Student: The target is a molybdenum metabolism regulator from Bacillaceae: MNKQQFWQLIEQSNKQEEPIEWLTETLAQKEVAEIVDLEYYFQTFQQESYQSRLWAAAYLLMDGCSDDTFDYFCGWLIIQGEETFHKVLESPEYLAAYITEENLGEEGYPQNEELLTAGFDACTLKKTGDIK

The starting antibody Fv, numbered sequentially along each chain, is: VH: QVQLQQSDAELVKPGASVKISCKASGYTTKGGGMHWAKQKPEQGLEWIGYINLSKGTAKYNEKFKGKATLTADKSSSTAYMQLNSLTSEDSAVYFCKRQGSRHWGQGTTLTVSS VL: DIQMTQSPASLSVSVGETVTITCRASENIKYNLAWYQQKQGKSPQLLVYAVDFLADGVPSRFSGSGSGTQYSLKINSLQSEDFGSYYCQHSDADSSTFGGGTRLEIK

The two are predicted to dock like this:
């Protein structure tokens, strides 16, 4: 899996009713090496998100943040897709126009913890036939 | 545009209870968190707690556990704070602040008088 | 519990002067610090968030700084509209603590 394929998979997941569930199940059908590559690209983009301007945007949106909740914010940002990810990194002010009720979900926070574990959950599903 | 409208000032007797409301309007989202703070006359701000408008779950400053109860109605984007067993120490202005907002509600003055 | 110690409690200064207000946290709070202004009889208003980012519409004469446990709000060339109370706040999404406040009087 290369960088372009990573983003294509993320974009496909966004077309699903349950993006992370779909992503996990789809990854479970792939070779373990591809699942490891997805995890590598996810961590790479998460590291790119560690900037003071982006932390400030997350702070404002969430009334402060911890290391954990900032990581969840990064997960949410990555799942929005390649274009949104890069626009926000270049200009975090873009978030003010981007955020909607629909892309924040029912919790009202720009957070996605499930993406952080998608690779691990996919490996578990592949071995057992069940996420648990 | 965005507004936090709090309920009117209250004058109550010791031992009573009061319920203060805070309605959010003009926001692009109806969920998220609502914070509450207390300010006694000529004193600083004290954080009371926060409630998630979507889940209805609350977290409290330990000092206010048993005194304050936070509830919410997501469909109307309204948060409520009930204060119990009122004493003169509860006389203050109470503010709400919505997650991601730079603005606070206008405040609700509570006066507890015998 | 994180404690926020703010100083001074009050300050009298002239228009045009420069003021620094400080806030000390009981432990490292990283970037989880904001500054609020409150004019008498009004609600608090956000000035600075994440240590040194100005809220929209806040004049550039306001600046925040600090790291670890020591934080400051600086006001250059004070204007008559800057009088009021100032509060630092620690917030980590789930909990919050305010400093004791600084009353700024312009003379």
């Amino acid at each position: 899996m290369n960088k372009q394929q990573f983003w294509q998979l993320i974009e496909q997941s966004n077309k699903q009713e349950e993006p992370i569930e779909w992503l996990t199940e789809t990854l479970a059908q792939k070779e373990v090496a591809e699942i490891v590559d997805l995890e590598y690209y996810f961590q790479t983009f998460q590291q790119e998100s560690y900037q003071s301007r982006l932390w400030a945007a997350a702070y404002l949106l969430m009334d402060g943040c911890s290391d954990d909740t900032f990581d969840y914010f990064c997960g949410w940002l990555i799942i929005q897709g390649e274009e949104t990810f890069h626009k926000v990194l270049e200009s975090p002010e873009y978030l003010a126009a981007y955020i909607t009720e629909e892309n924040l979900g029912e919790e009202g926070y720009p957070q996605n913890e499930e993406l952080l574990t998608a690779g691990f959950d996919a490996c578990t599903l592949k071995k057992t036939g069940d996420i648990k | 545009q965005v507004q936090l409208q709090q309920s009117d000032a209250e004058l109550v007797k010791p031992g009573a209870s009061v319920k203060i409301s805070c309605k959010a309007s003009g926001y692009t989202t109806k969920g998220g968190g609502m914070h509450w703070a207390k300010q006694k006359p000529e004193q600083g701000l004290e954080w009371i707690g926060y409630i998630n408008l979507s889940k209805g779950t609350a977290k409290y400053n330990e000092k206010f556990k048993g005194k304050a109860t936070l509830t919410a109605d997501k469909s109307s984007s309204t948060a409520y704070m009930q204060l119990n067993s009122l004493t003169s120490e509860d006389s203050a202005v109470y503010f709400c602040k919505r997650q991601g907002s730079r603005h606070w509600g206008q405040g609700t003055t509570l006066t507890v008088s015998s | 519990d994180i404690q926020m110690t703010q100083s001074p409690a009050s300050l009298s200064v002239s228009v045009g002067e420069t003021v620094t207000i400080t806030c000390r946290a009981s432990e490292n709070i990283k970037y989880n610090l904001a500054w609020y202004q409150q004019k008498q009889g009004k609600s608090p208003q956000l000035l600075v968030y994440a240590v040194d980012f100005l809220a929209d519409g806040v004049p550039s004469r306001f600046s925040g700084s600090g790291s670890g446990t020591q934080y400051s709000l600086k006001i250059n060339s004070l204007q008559s509209e800057d009088f009021g109370s100032y509060y630092c706040q620690h917030s980590d999404a789930d909990s919050s603590t305010f400093g004791g406040g600084t009353r700024l009087e312009i003379k």

Tutor: Every structure and binding effect here is computed by a prediction model, not measured.

Student: Will heavy-chain K55->L and G100->A, with light-chain L33->F, let the binder engage the target more strongly?

Tutor: No, far less strongly, by prediction. In the parent sequence, heavy-chain K55 forms a salt bridge with target E107, the heavy-chain G100 backbone hydrogen-bonds to target D63, and light-chain L33 grazes target Y59. Lost charge or added bulk could hurt, but the mutant has no reliable placement to inspect.

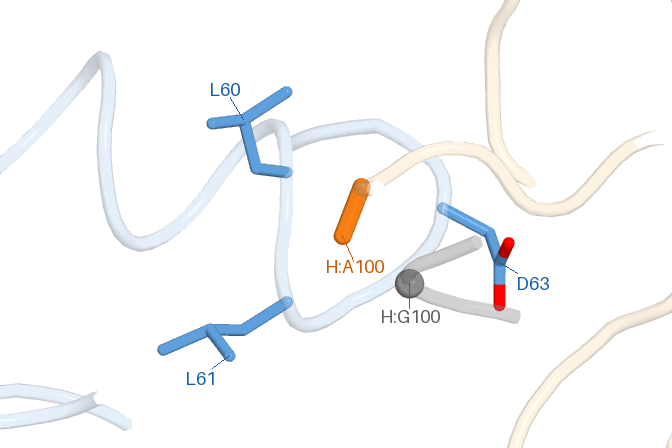
Heavy-chain G100->A near target L60, L61 and D63, with the old residue gray, the new orange and the target blue. Throughout, dashed lines are the polar contacts of just the one model drawn; only those that persist from model to model count as bonds in the text.

Student: Would it bind better or worse after heavy-chain T29->V and S54->D?

Tutor: Worse, the model suggests. Valine keeps threonine's contact with target L104 but loses E101. Serine hydrogen-bonds to the target E106 backbone and rests against E107, whereas aspartate finds no steady partner, perhaps repelled by those glutamates. Heavy-chain Q99 also loses hydrogen bonds.

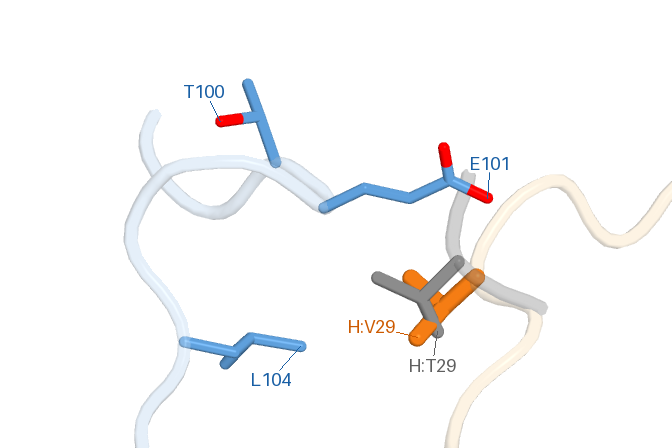
Heavy-chain T29->V beside target T100, E101 and L104.

Student: If it carried heavy-chain S54->N and K55->R, would binding get stronger?

Tutor: Yes, predicted binding strengthens. Asparagine keeps serine's contacts, while arginine's broad, positively charged tip pairs with both target E106 and E107, where lysine reaches only E107. Heavy-chain K74 also gains a salt bridge to target E101. Better charge matching is a plausible reason, and this becomes the parent sequence.

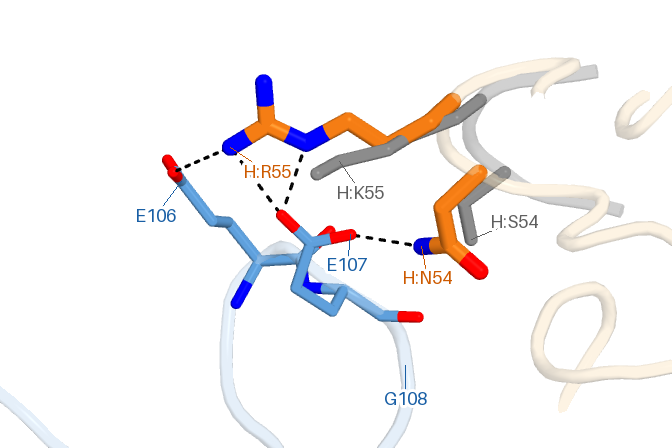
Heavy-chain S54->N and K55->R beside target E106, E107 and G108.

Student: Will light-chain Y49->K and F53->Y strengthen engagement?

Tutor: No, it is predicted to be far weaker, with no dependable binding arrangement. The original rings cover a target helix, Y49 against target A56, Y59 and L60, and F53 against target S52, R53 and A56. This largely nonpolar patch may tolerate an added charge or hydroxyl poorly.

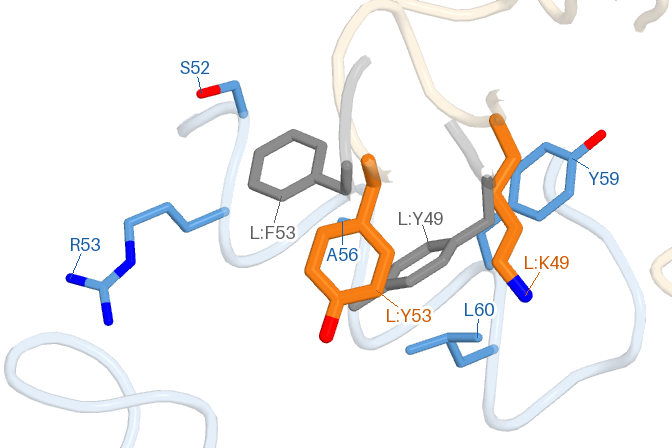
Light-chain Y49->K and F53->Y near target R53, A56, Y59 and L60.

Student: Would it bind better or worse after heavy-chain R98->K with light-chain S91->D and A93->P?

Tutor: Much worse in the prediction, which cannot place the binder confidently. In the parent sequence, light-chain S91 hydrogen-bonds to the target D63 backbone, while the other two residues only skim that loop. Aspartate might repel D63, or proline might distort the binder's loop.

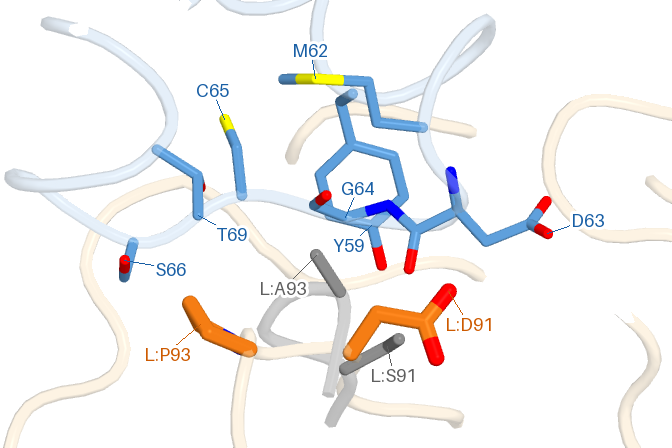
Light-chain S91->D and A93->P, overlaid on the parent's pose, near target M62, D63 and G64.

Student: With heavy-chain G32->Y and R55->K, would binding get stronger?

Tutor: No, it is expected to weaken. Glycine only brushes target G108, whereas tyrosine contacts target E101, E106 and G108, hydrogen-bonding to E101. But lysine gives up the E106 salt bridge, and heavy-chain K30 and K74 lose their bonds to E101. The additions apparently fail to cover the losses.

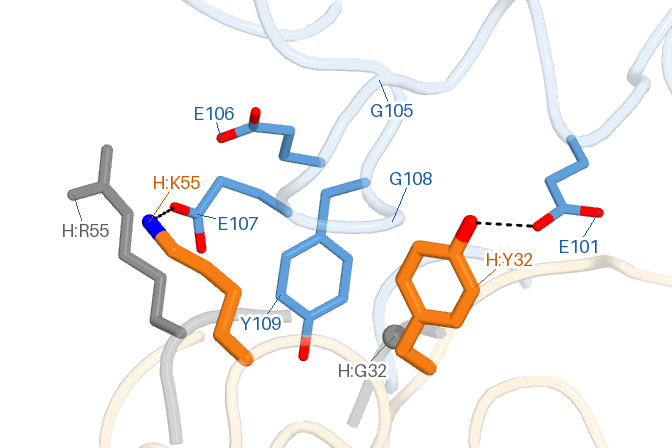
Heavy-chain G32->Y and R55->K beside target E101, E106, E107 and G108.

Student: Will heavy-chain T28->S and R55->H make it engage more strongly?

Tutor: No, far less strongly, the model predicts, and no convincing complex emerges. The threonine hardly meets target E101, while the arginine pairs with target E106 and E107. Histidine, shorter and mostly uncharged, is the natural suspect, though neither swap is isolated.

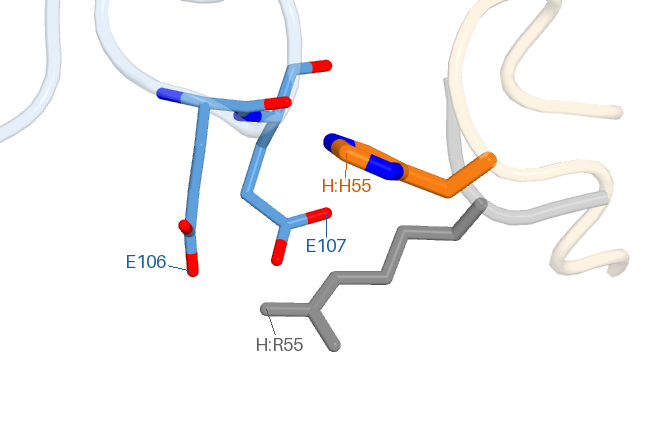
Heavy-chain R55->H, overlaid on the parent's pose, near target E106 and E107.

Student: Would it bind better or worse with heavy-chain T28->S and light-chain F53->W?

Tutor: Far worse, by prediction. Serine makes no steady contact, and tryptophan keeps target R53 and A56 but loses S52. Heavy-chain R55 and K74 lose their salt bridges to target E106 and E101, respectively. The larger ring may shift the binder, although T28->S appears in the previous poor mutant too.

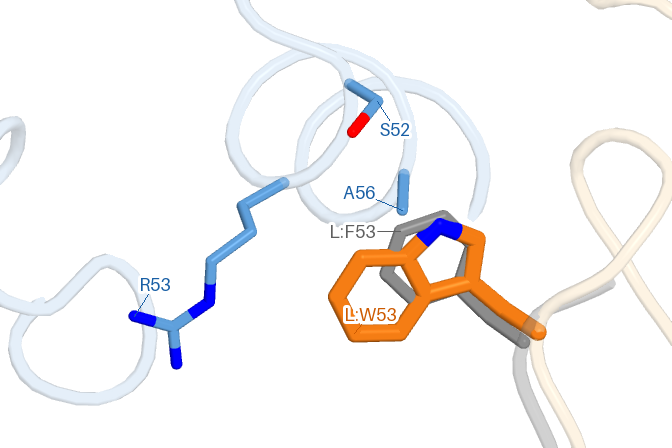
Light-chain F53->W beside target S52, R53 and A56.

Student: If it carried light-chain Y31->K and A93->G, would binding strengthen?

Tutor: Yes, modelled binding gets stronger. Lysine gives up tyrosine's packing against target W55 and just grazes Y59. Glycine, however, makes a backbone-to-backbone hydrogen bond with target D63, which alanine only brushes in the current parent. Its flexibility may let the loop settle closer. Both swaps are carried forward.

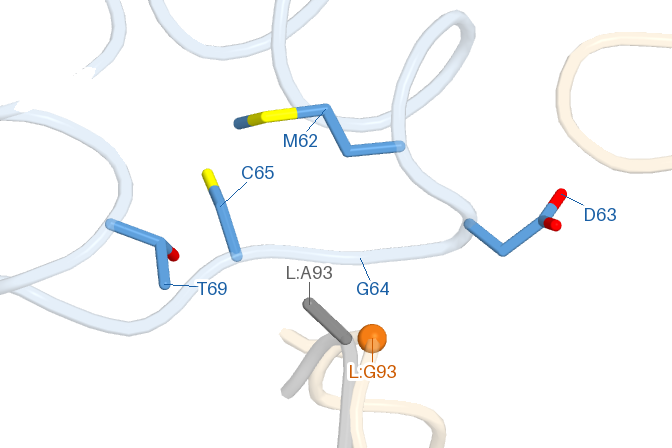
Light-chain A93->G beside target M62, D63 and G64.

Student: Will heavy-chain G100->T with light-chain Y49->G tighten engagement?

Tutor: No, predicted binding falls sharply, leaving no trustworthy pose. Glycine removes the ring lying against target A56, Y59 and L60. Threonine adds a branched side chain where the binder's backbone bonds to target D63, possibly crowding it. Either could be responsible.

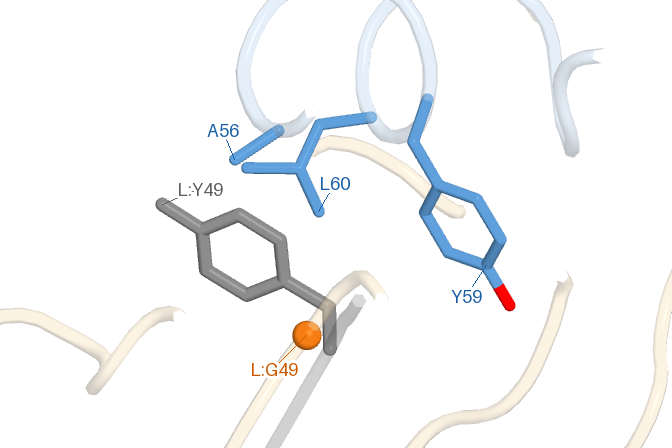
Light-chain Y49->G near target A56, Y59 and L60.

Student: Would the antibody bind better or worse after light-chain Y49->I and G93->Y?

Tutor: Much worse, as modelled. Isoleucine touches the same target residues as the original ring. The new tyrosine at 93 trades glycine's bond with target D63 for bonding and packing with target Y109, while some heavy-chain contacts to target E101 and Y109 are lost. Bulk here may disturb the wider fit.

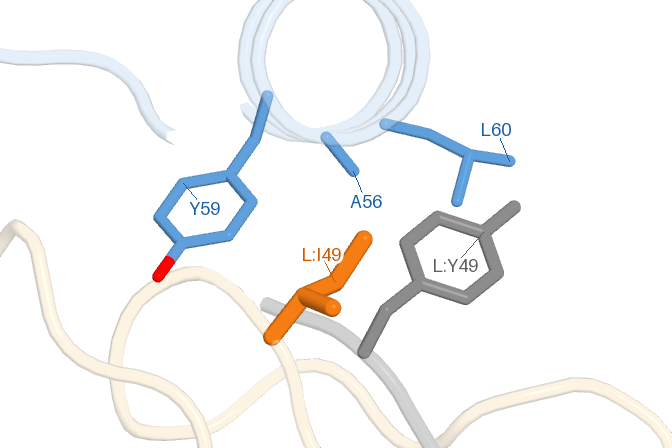
Light-chain Y49->I beside target A56, Y59 and L60.

Student: If it carried heavy-chain Y50->L with light-chain K31->Y and N32->R, would binding get stronger?

Tutor: Yes, it is predicted to strengthen. Arginine keeps asparagine's hydrogen bond to the target C65 backbone and replaces packing against target Y59 with a backbone hydrogen bond. It also lies against target S66 and forms a salt bridge with D67. Leucine loses tyrosine's hydrogen bond to target Y109, and restored light-chain Y31 makes little contact, so arginine seems the likeliest contributor. All three swaps enter the parent sequence.

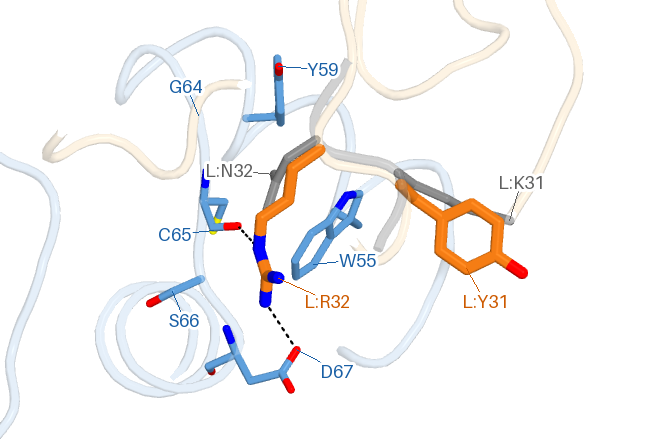
Light-chain K31->Y and N32->R beside target W55, Y59, C65, S66 and D67.

Student: Will heavy-chain N52->F and light-chain Y49->W let it engage more strongly?

Tutor: No, far less strongly in the model, with no reliable placement. Phenylalanine's side chain cannot reproduce asparagine's hydrogen bond to the target E107 backbone, and tryptophan may be too large for tyrosine's seat on the target helix.

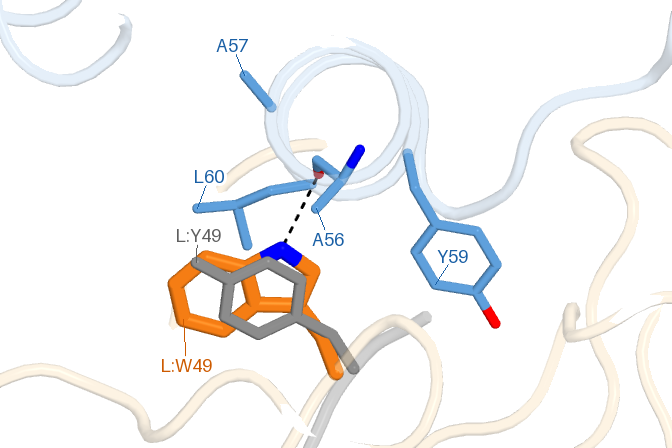
Light-chain Y49->W near target A56, A57, Y59 and L60.

Student: Would it bind better or worse after heavy-chain L50->I and light-chain F53->L?

Tutor: Predicted binding is far worse. Isoleucine loses an already marginal contact with target Y109. Leucine at 53 keeps target A56 but misses S52 and R53, and light-chain A50 loses its contact with A56. Phenylalanine's flat ring probably covers this helix better.

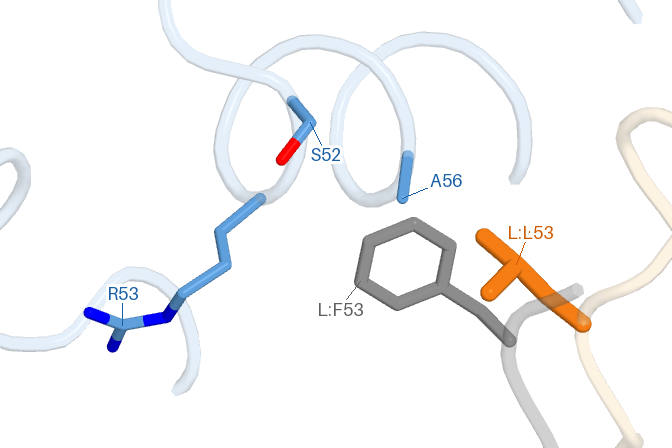
Light-chain F53->L beside target S52, R53 and A56.

Student: With light-chain R32->H and G93->Q, would binding get stronger?

Tutor: No, it is expected to weaken greatly. Histidine keeps the bond to target C65 and packs against W55 and Y59, but loses the D67 salt bridge. Glutamine reaches target M62, Y109 and Q111 but loses glycine's backbone bond with D63. Those specific polar links seem to matter more than extra contact.

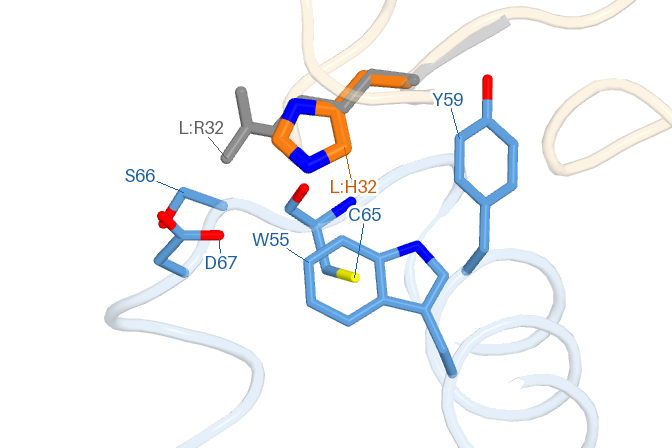
Light-chain R32->H beside target W55, Y59, C65 and D67.

Student: Which design comes out best overall?

Tutor: The one carrying heavy-chain Y50->L, S54->N and K55->R with light-chain N32->R and A93->G. It is predicted to bind far better than the start, with a confidently modelled interface: VH: QVQLQQSDAELVKPGASVKISCKASGYTTKGGGMHWAKQKPEQGLEWIGLINLNRGTAKYNEKFKGKATLTADKSSSTAYMQLNSLTSEDSAVYFCKRQGSRHWGQGTTLTVSS VL: DIQMTQSPASLSVSVGETVTITCRASENIKYRLAWYQQKQGKSPQLLVYAVDFLADGVPSRFSGSGSGTQYSLKINSLQSEDFGSYYCQHSDGDSSTFGGGTRLEIK

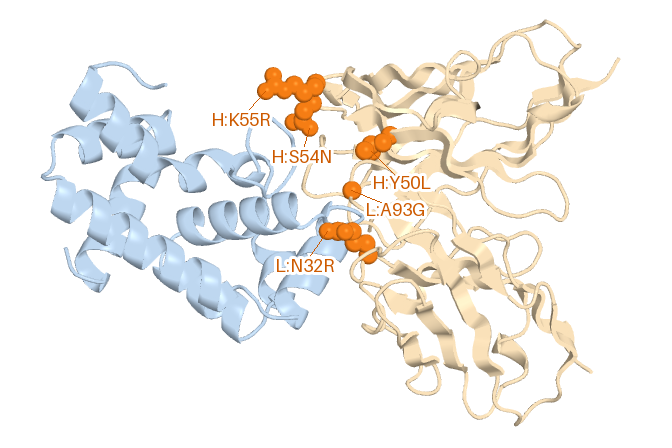
The final complex, with the target pale blue, the binder pale orange and side chains differing from the start as orange spheres.

Student: What does this target want from a binder?

Tutor: The predictions favor positive side chains facing its acidic residues: heavy-chain R55 at target E106 and E107, heavy-chain K74 at target E101, and light-chain K30 and R32 at target D67. They favor a polar network around target D63, built from heavy-chain H35, K97 and G100 and light-chain S91 and G93, with heavy-chain N52, N54 and Q99 hydrogen-bonding to target backbone nearby. On the helix around target A56, they favor the rings of light-chain Y49 and F53.

They disfavor replacing those rings, even with other aromatics, enlarging those glycines, removing either arginine, or putting aspartate beside the acidic loops. Because every mutant combines swaps, each single-position preference remains an inference.